The starting design is a 116-residue nanobody against the sulfur carrier protein CysO from Methanomicrobiales. Its CDR2 lies across the target's strands and reaches the C-terminal tail, while CDR3 covers neighboring loops. All structures and outcomes here are computed predictions, untested by experiment.

Target sequence: MKITVKAFATFREVMDMQLELEFPKGTTVRTLLSDLTARYEGLYDLMFSAPDTLRDFVNILKNGRNIHFITGLDTSLDEGDLIALFPPAAGG

Starting design: QLQLVESGGGLVQAGGSMRLSCAASGSISDDIMGWHRQAPGKQRELVAAIYYGDTLYDDSVKGRFTISRDNTKNTVYLQMNSLKVEDTAVYYCARMGGPTGDWDYWGQGTQVTVSS

Co-folded model of the target and the binder:
């Protein structure tokens, strides 16, 4: 299963801007973020305020839908998904 | 409240080009802005998004559409090139807001019709 991950704004300072990744069918956003935070030093602290808790205004979109309005970190990934990672706005 | 007004839609032949505009009633410089579209009988889908200087595109429009914005005019643009009949839809401008990140402000939409 192939997916595309795109990092925005300050996330680009700690991770690659765009990644093509391959995962088994049934992989969730939780598993994706665990993989990314293991690869990129500093990413965990930018995304999470506590284990399994994303920081306020961190937005993760699956094909344009915020995962918050699907099943959050338990949201399933599908073939060809575009996962966009948005950090909080500056100054906030 | 923030208002978004789309313009620039209409009828265009396949292979043609069209530019959509979305005028915002206030500052959008720090917001995630998106163009969505809804074809007849289909769900509304994100076509392109912009956040600061970074952009995102659906695979179906990548290489053909360009999202941009002019923060001095509080306006977001969608340049559509090499249009296909399947691009026919109502196009909506939207802003994502709040700590949980919903597309919470929407324009009324502008119709784009691509004829063969």

Numbering is sequential along each chain and follows no antibody scheme. Binder Y51 and L56 flank target F8, and binder D54 forms a salt bridge with target R12. Binder I32 rests on target F86, and binder M96 on target N59 and L61. Below, residues belong to the binder unless assigned to the target. Each candidate is built from the working design, the best so far, and displaces it only if predicted to bind better.

In Y51W+T55F, the original tyrosine lies against target F8, A9, F86 and P87 and hydrogen-bonds to the tail backbone, while the T55 backbone bonds to target K6. These replacements may render the binder less potent at binding the target. W51 stays on the tail but leaves target F8, F55 makes little contact, and Y52 loses its bond to target A90. The added bulk may unseat CDR2.

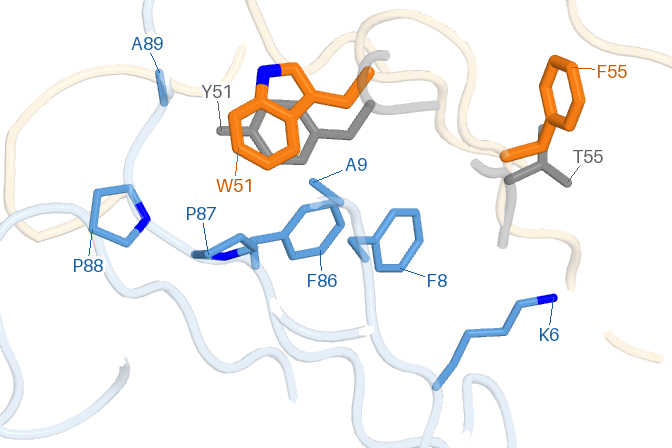
Y51W+T55F is shown near target K6, F8, F86 and P87, with old side chains gray, new ones orange and target residues blue. In every panel, a dashed line is a polar contact in that particular model; the text goes by what most predictions agree on, which may be fewer bonds.

Y51F+T100L changes the same tyrosine along with T100, which touches target H68 and bonds through its backbone to target N66. When the pair is introduced, predicted binding improves, and this becomes the working design. F51 gives up the hydroxyl's bonds but keeps the ring contacts and adds target A89. L100 retains the threonine's contacts and reaches target F69. Better nonpolar packing at either site could be responsible.

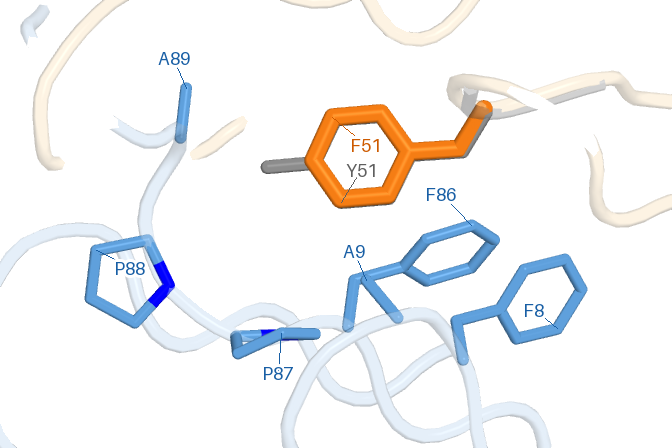
Y51F is shown among target F8, A9 and F86 through A89.

D30G+P99E replaces an aspartate that grazes the target's tail and a proline resting on target D56 and F57. This candidate loses predicted affinity. G30 remains peripheral, and E99 keeps only target F57, perhaps because its charge is unwelcome beside target D56.

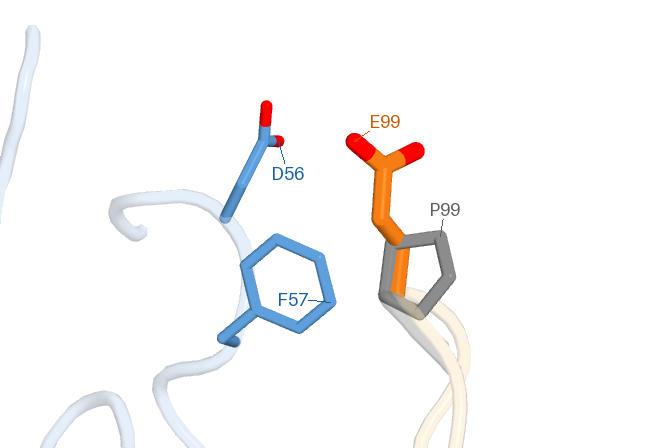
P99E is shown beside target D56 and F57.

In D54E+Y57F, the aspartate contacts target F8, bonds to the backbone of target A9 and pairs with target R12, while the tyrosine only brushes target L82. The replacements enhance predicted affinity and join the working design. E54 and binder F57 make the same contacts as their predecessors, so the contacts do not explain the gain.

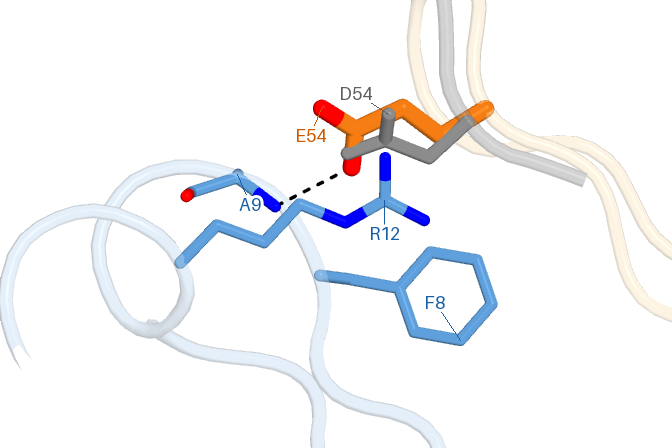
D54E is shown with target F8, A9 and R12.

D30S+W103K alters the peripheral aspartate and a tryptophan that hydrogen-bonds to the backbone of target G64. The pair is predicted to make binding far weaker. K103 loses that bond and S30 only skims the tail. The binder shifts, drawing F51 off target F8 and A9, which suggests that the tryptophan helps set its orientation.

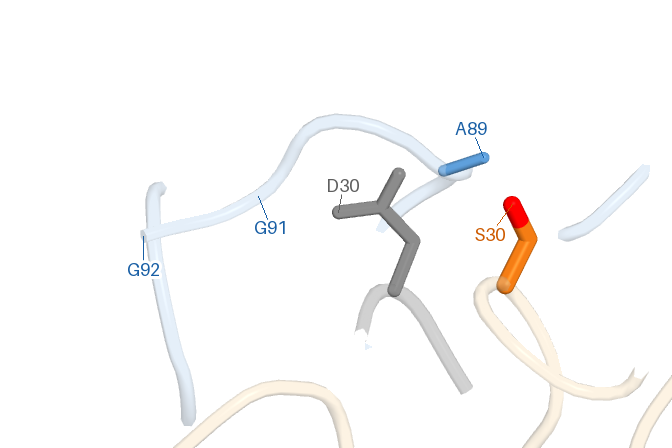
D30S is shown near target A89, G91 and G92.

T55W+L56W replaces the threonine bonded to target K6 and a leucine seated on target F8, L82 and A84. With these in the working design, predicted binding declines sharply. No reliable pose emerges; adjacent tryptophans may be too large to lie against the target's strands.

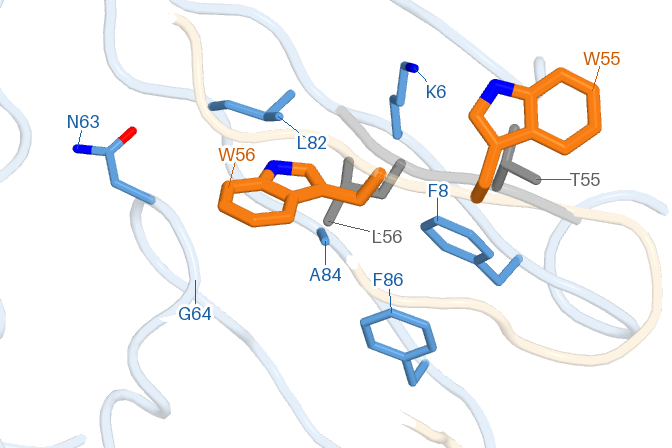
T55W+L56W is shown with target K6, F8, L82 and A84.

D30T+I32Y changes CDR1, where D30 grazes the tail and I32 now contacts target N59 and F86. The candidate loses much of its predicted affinity. Its placement is uncertain, but a tyrosine could overfill the space that isoleucine occupies.

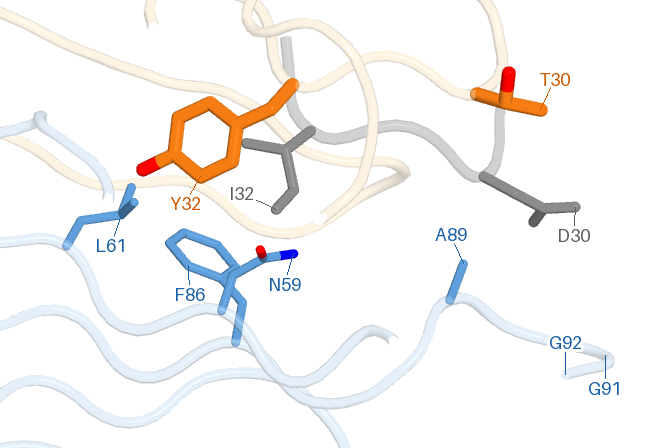
D30T+I32Y is shown near target N59, L61, F86 and A89.

F51Y+L100N alters the ring lying between target F8 and the tail, and the leucine on target H68. The replacements greatly reduce predicted affinity. Y51 regains its bonds to the tail backbone but loses packing against target A9 and A89, while N100 loses the backbone bond to target N66 and scarcely meets target H68. The restored hydrogen bonds apparently cannot offset these losses.

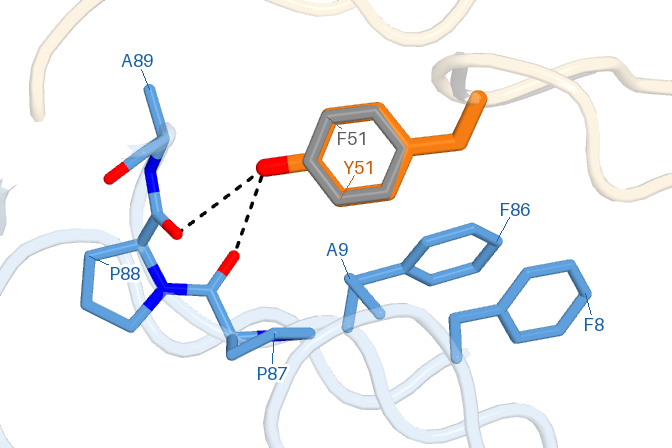
F51Y is shown among target F8, A9 and F86 through A89.

D30T+E54L removes the acid near the tail and the acid paired with target R12. This is expected to leave the binder far less potent at binding. No dependable pose results. Leucine cannot form the salt bridge, a plausible cause, although D30T may also contribute.

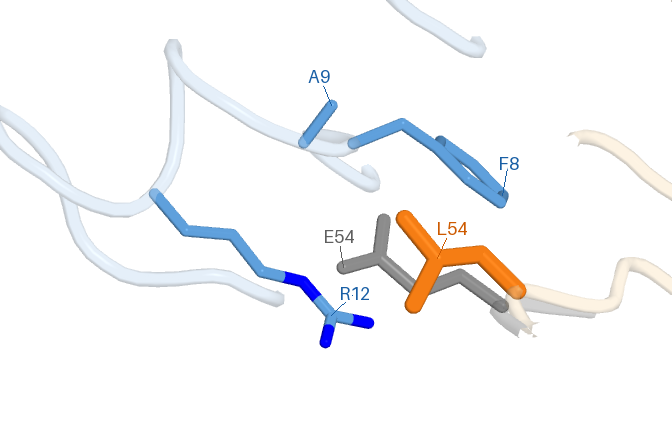
E54L is shown with target F8, A9 and R12.

E54D+P99G shortens that glutamate and removes the proline, which lies on target D56 and F57 and shares a backbone hydrogen bond with the latter. When both are introduced, modelled binding declines. D54 keeps the glutamate's contacts, but G99 hardly reaches target F57, and L100 loses its bond to target N66. Flexible glycine may loosen a loop that proline holds in shape.

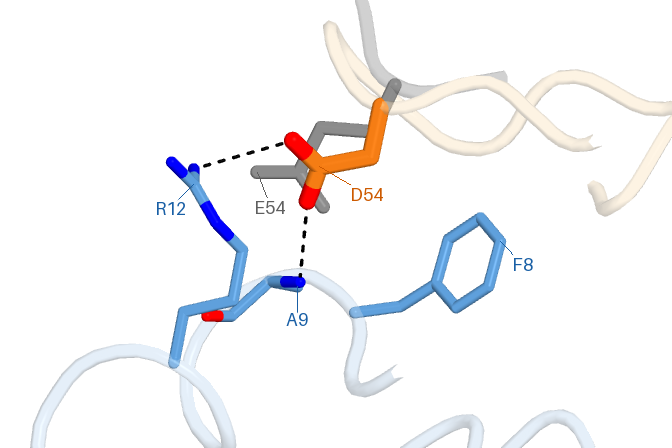
E54D is shown beside target F8, A9 and R12.

E54D+L100T restores the starting residues at the positions facing target R12 and H68. The candidate is predicted to lose affinity. Both residues keep the existing contacts, though F51 slips off target A89. The contacts reveal little, and the longer side chains may simply fit more comfortably.

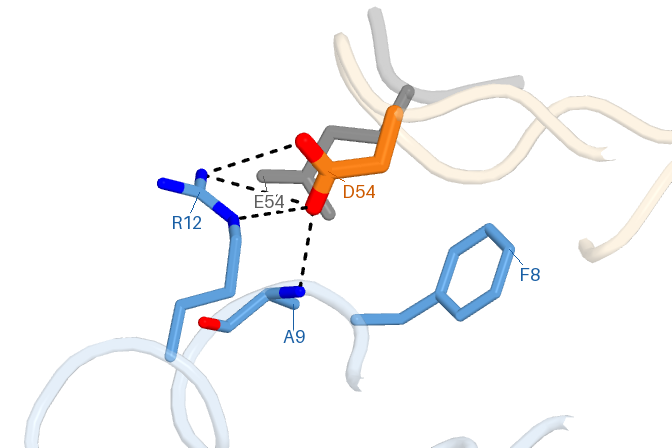
E54D is shown with target F8, A9 and R12.

L56V+G101Q changes the leucine on target F8, L82 and A84 and a glycine whose backbone bonds to target N66. The pair strongly reduces computed affinity. The binder cannot be placed with confidence. Valine may fall short of the nonpolar patch, or glutamine may crowd CDR3.

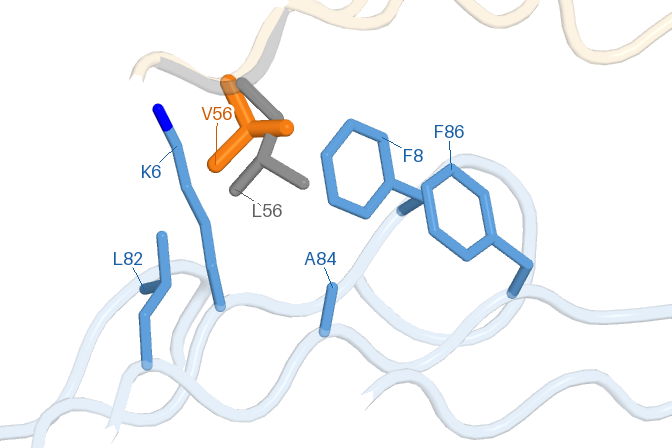
L56V, overlaid on the working design's pose, is shown with target F8, L82 and A84.

In Y52W+D102W, the tyrosine bonds to the backbone of target A90 and the aspartate lies against target F69. The replacements are predicted to render the binder much weaker. There is no trustworthy pose to inspect, but either bulky indole could disturb the fit.

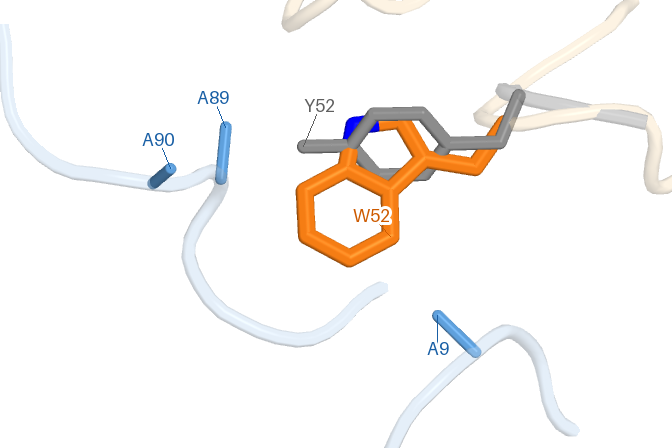
Y52W is shown near target A9, A89 and A90.

I32L+P99E alters the isoleucine on target N59 and F86 and the proline on target D56 and F57. With both introduced, predicted binding falls steeply. L32 keeps only target F86. E99 still touches target F57, but CDR3 loses its backbone bond there, and L100 its bond to target N66. This again suggests that proline organizes the loop.

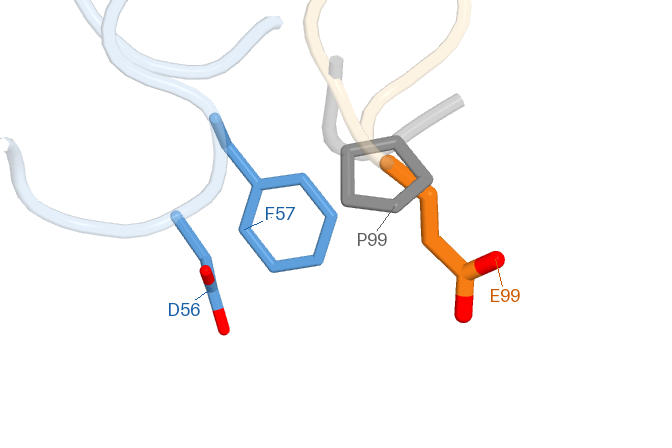
P99E is shown with target D56 and F57.

E54G+L100R replaces the partners of target R12 and H68. The candidate suffers a large loss of predicted affinity. Its binding mode is unresolved. Glycine forfeits the salt bridge, and arginine may suit the aromatic patch less well than leucine.

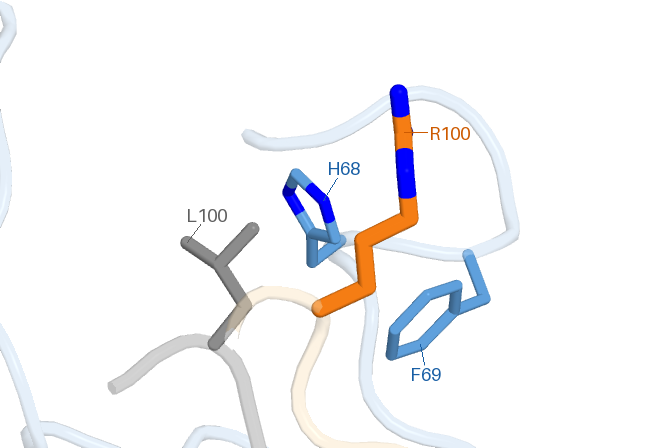
L100R, overlaid on the working design's pose, is shown with target H68 and F69.

Y52V+L100Q changes the tyrosine bonded to target A90 and the leucine on target H68. The replacements greatly reduce modelled affinity. Q100 preserves the leucine's contacts, whereas V52 finds no lasting partner. Losing this hold on the tail is the likelier cause, though the two effects are not separated.

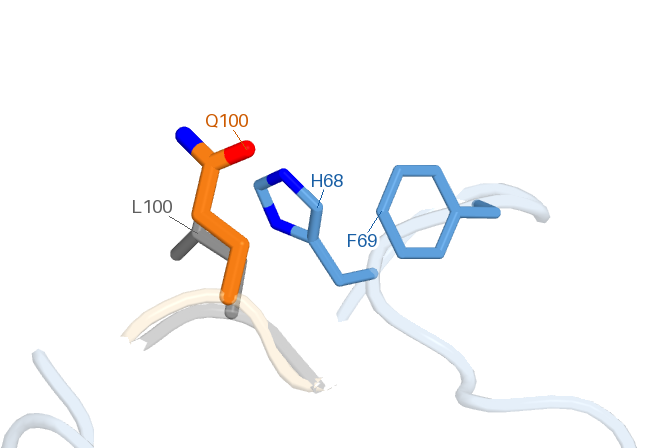
L100Q is shown beside target H68 and F69.

E54T+F57Y alters the glutamate paired with target R12 and the phenylalanine that brushes target L82. The pair is expected to make the binder far less potent at binding. T54 still touches target F8 but offers target R12 only a hydrogen bond, and Y57 remains marginal. A neutral hydroxyl seems a poor substitute for the charge.

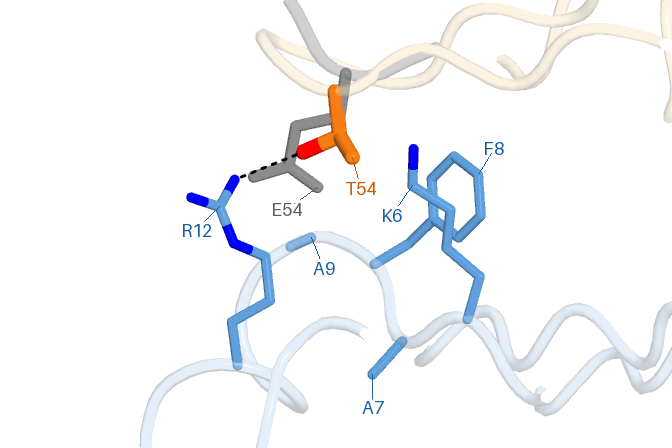
E54T is shown with target K6 through A9 and R12.

The best design overall is Y51F+D54E+Y57F+T100L. It is predicted to bind far better than the starting design, and its interface is modelled with moderate confidence.

Final design: QLQLVESGGGLVQAGGSMRLSCAASGSISDDIMGWHRQAPGKQRELVAAIFYGETLFDDSVKGRFTISRDNTKNTVYLQMNSLKVEDTAVYYCARMGGPLGDWDYWGQGTQVTVSS

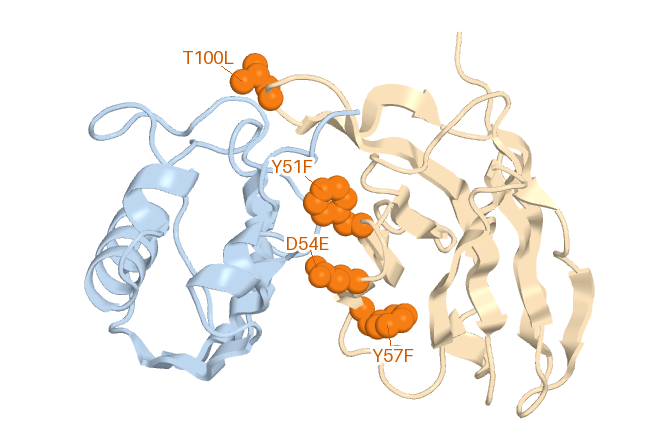
The final complex is shown with the target pale blue, the binder pale orange and the side chains that differ from the start as orange spheres.

Because the replacements come in pairs, preferences at single positions are inferences. In CDR2, the predictions favor phenylalanine at 51 against target F8, F86 and P87, tyrosine at 52 to reach the tail backbone, and leucine at 56 on the nonpolar strand surface. Position 54 appears to need an acid, preferably glutamate, opposite target R12. In and beside CDR3, they favor proline at 99, leucine at 100 against target H68, glycine at 101 and tryptophan at 103, preserving hydrogen bonds to target F57, N66 and G64. They disfavor a neutral residue at 54, polar residues at 100, loss of the proline, and large aromatics at 32, 55 and 56, where the target seems to want side chains of moderate size.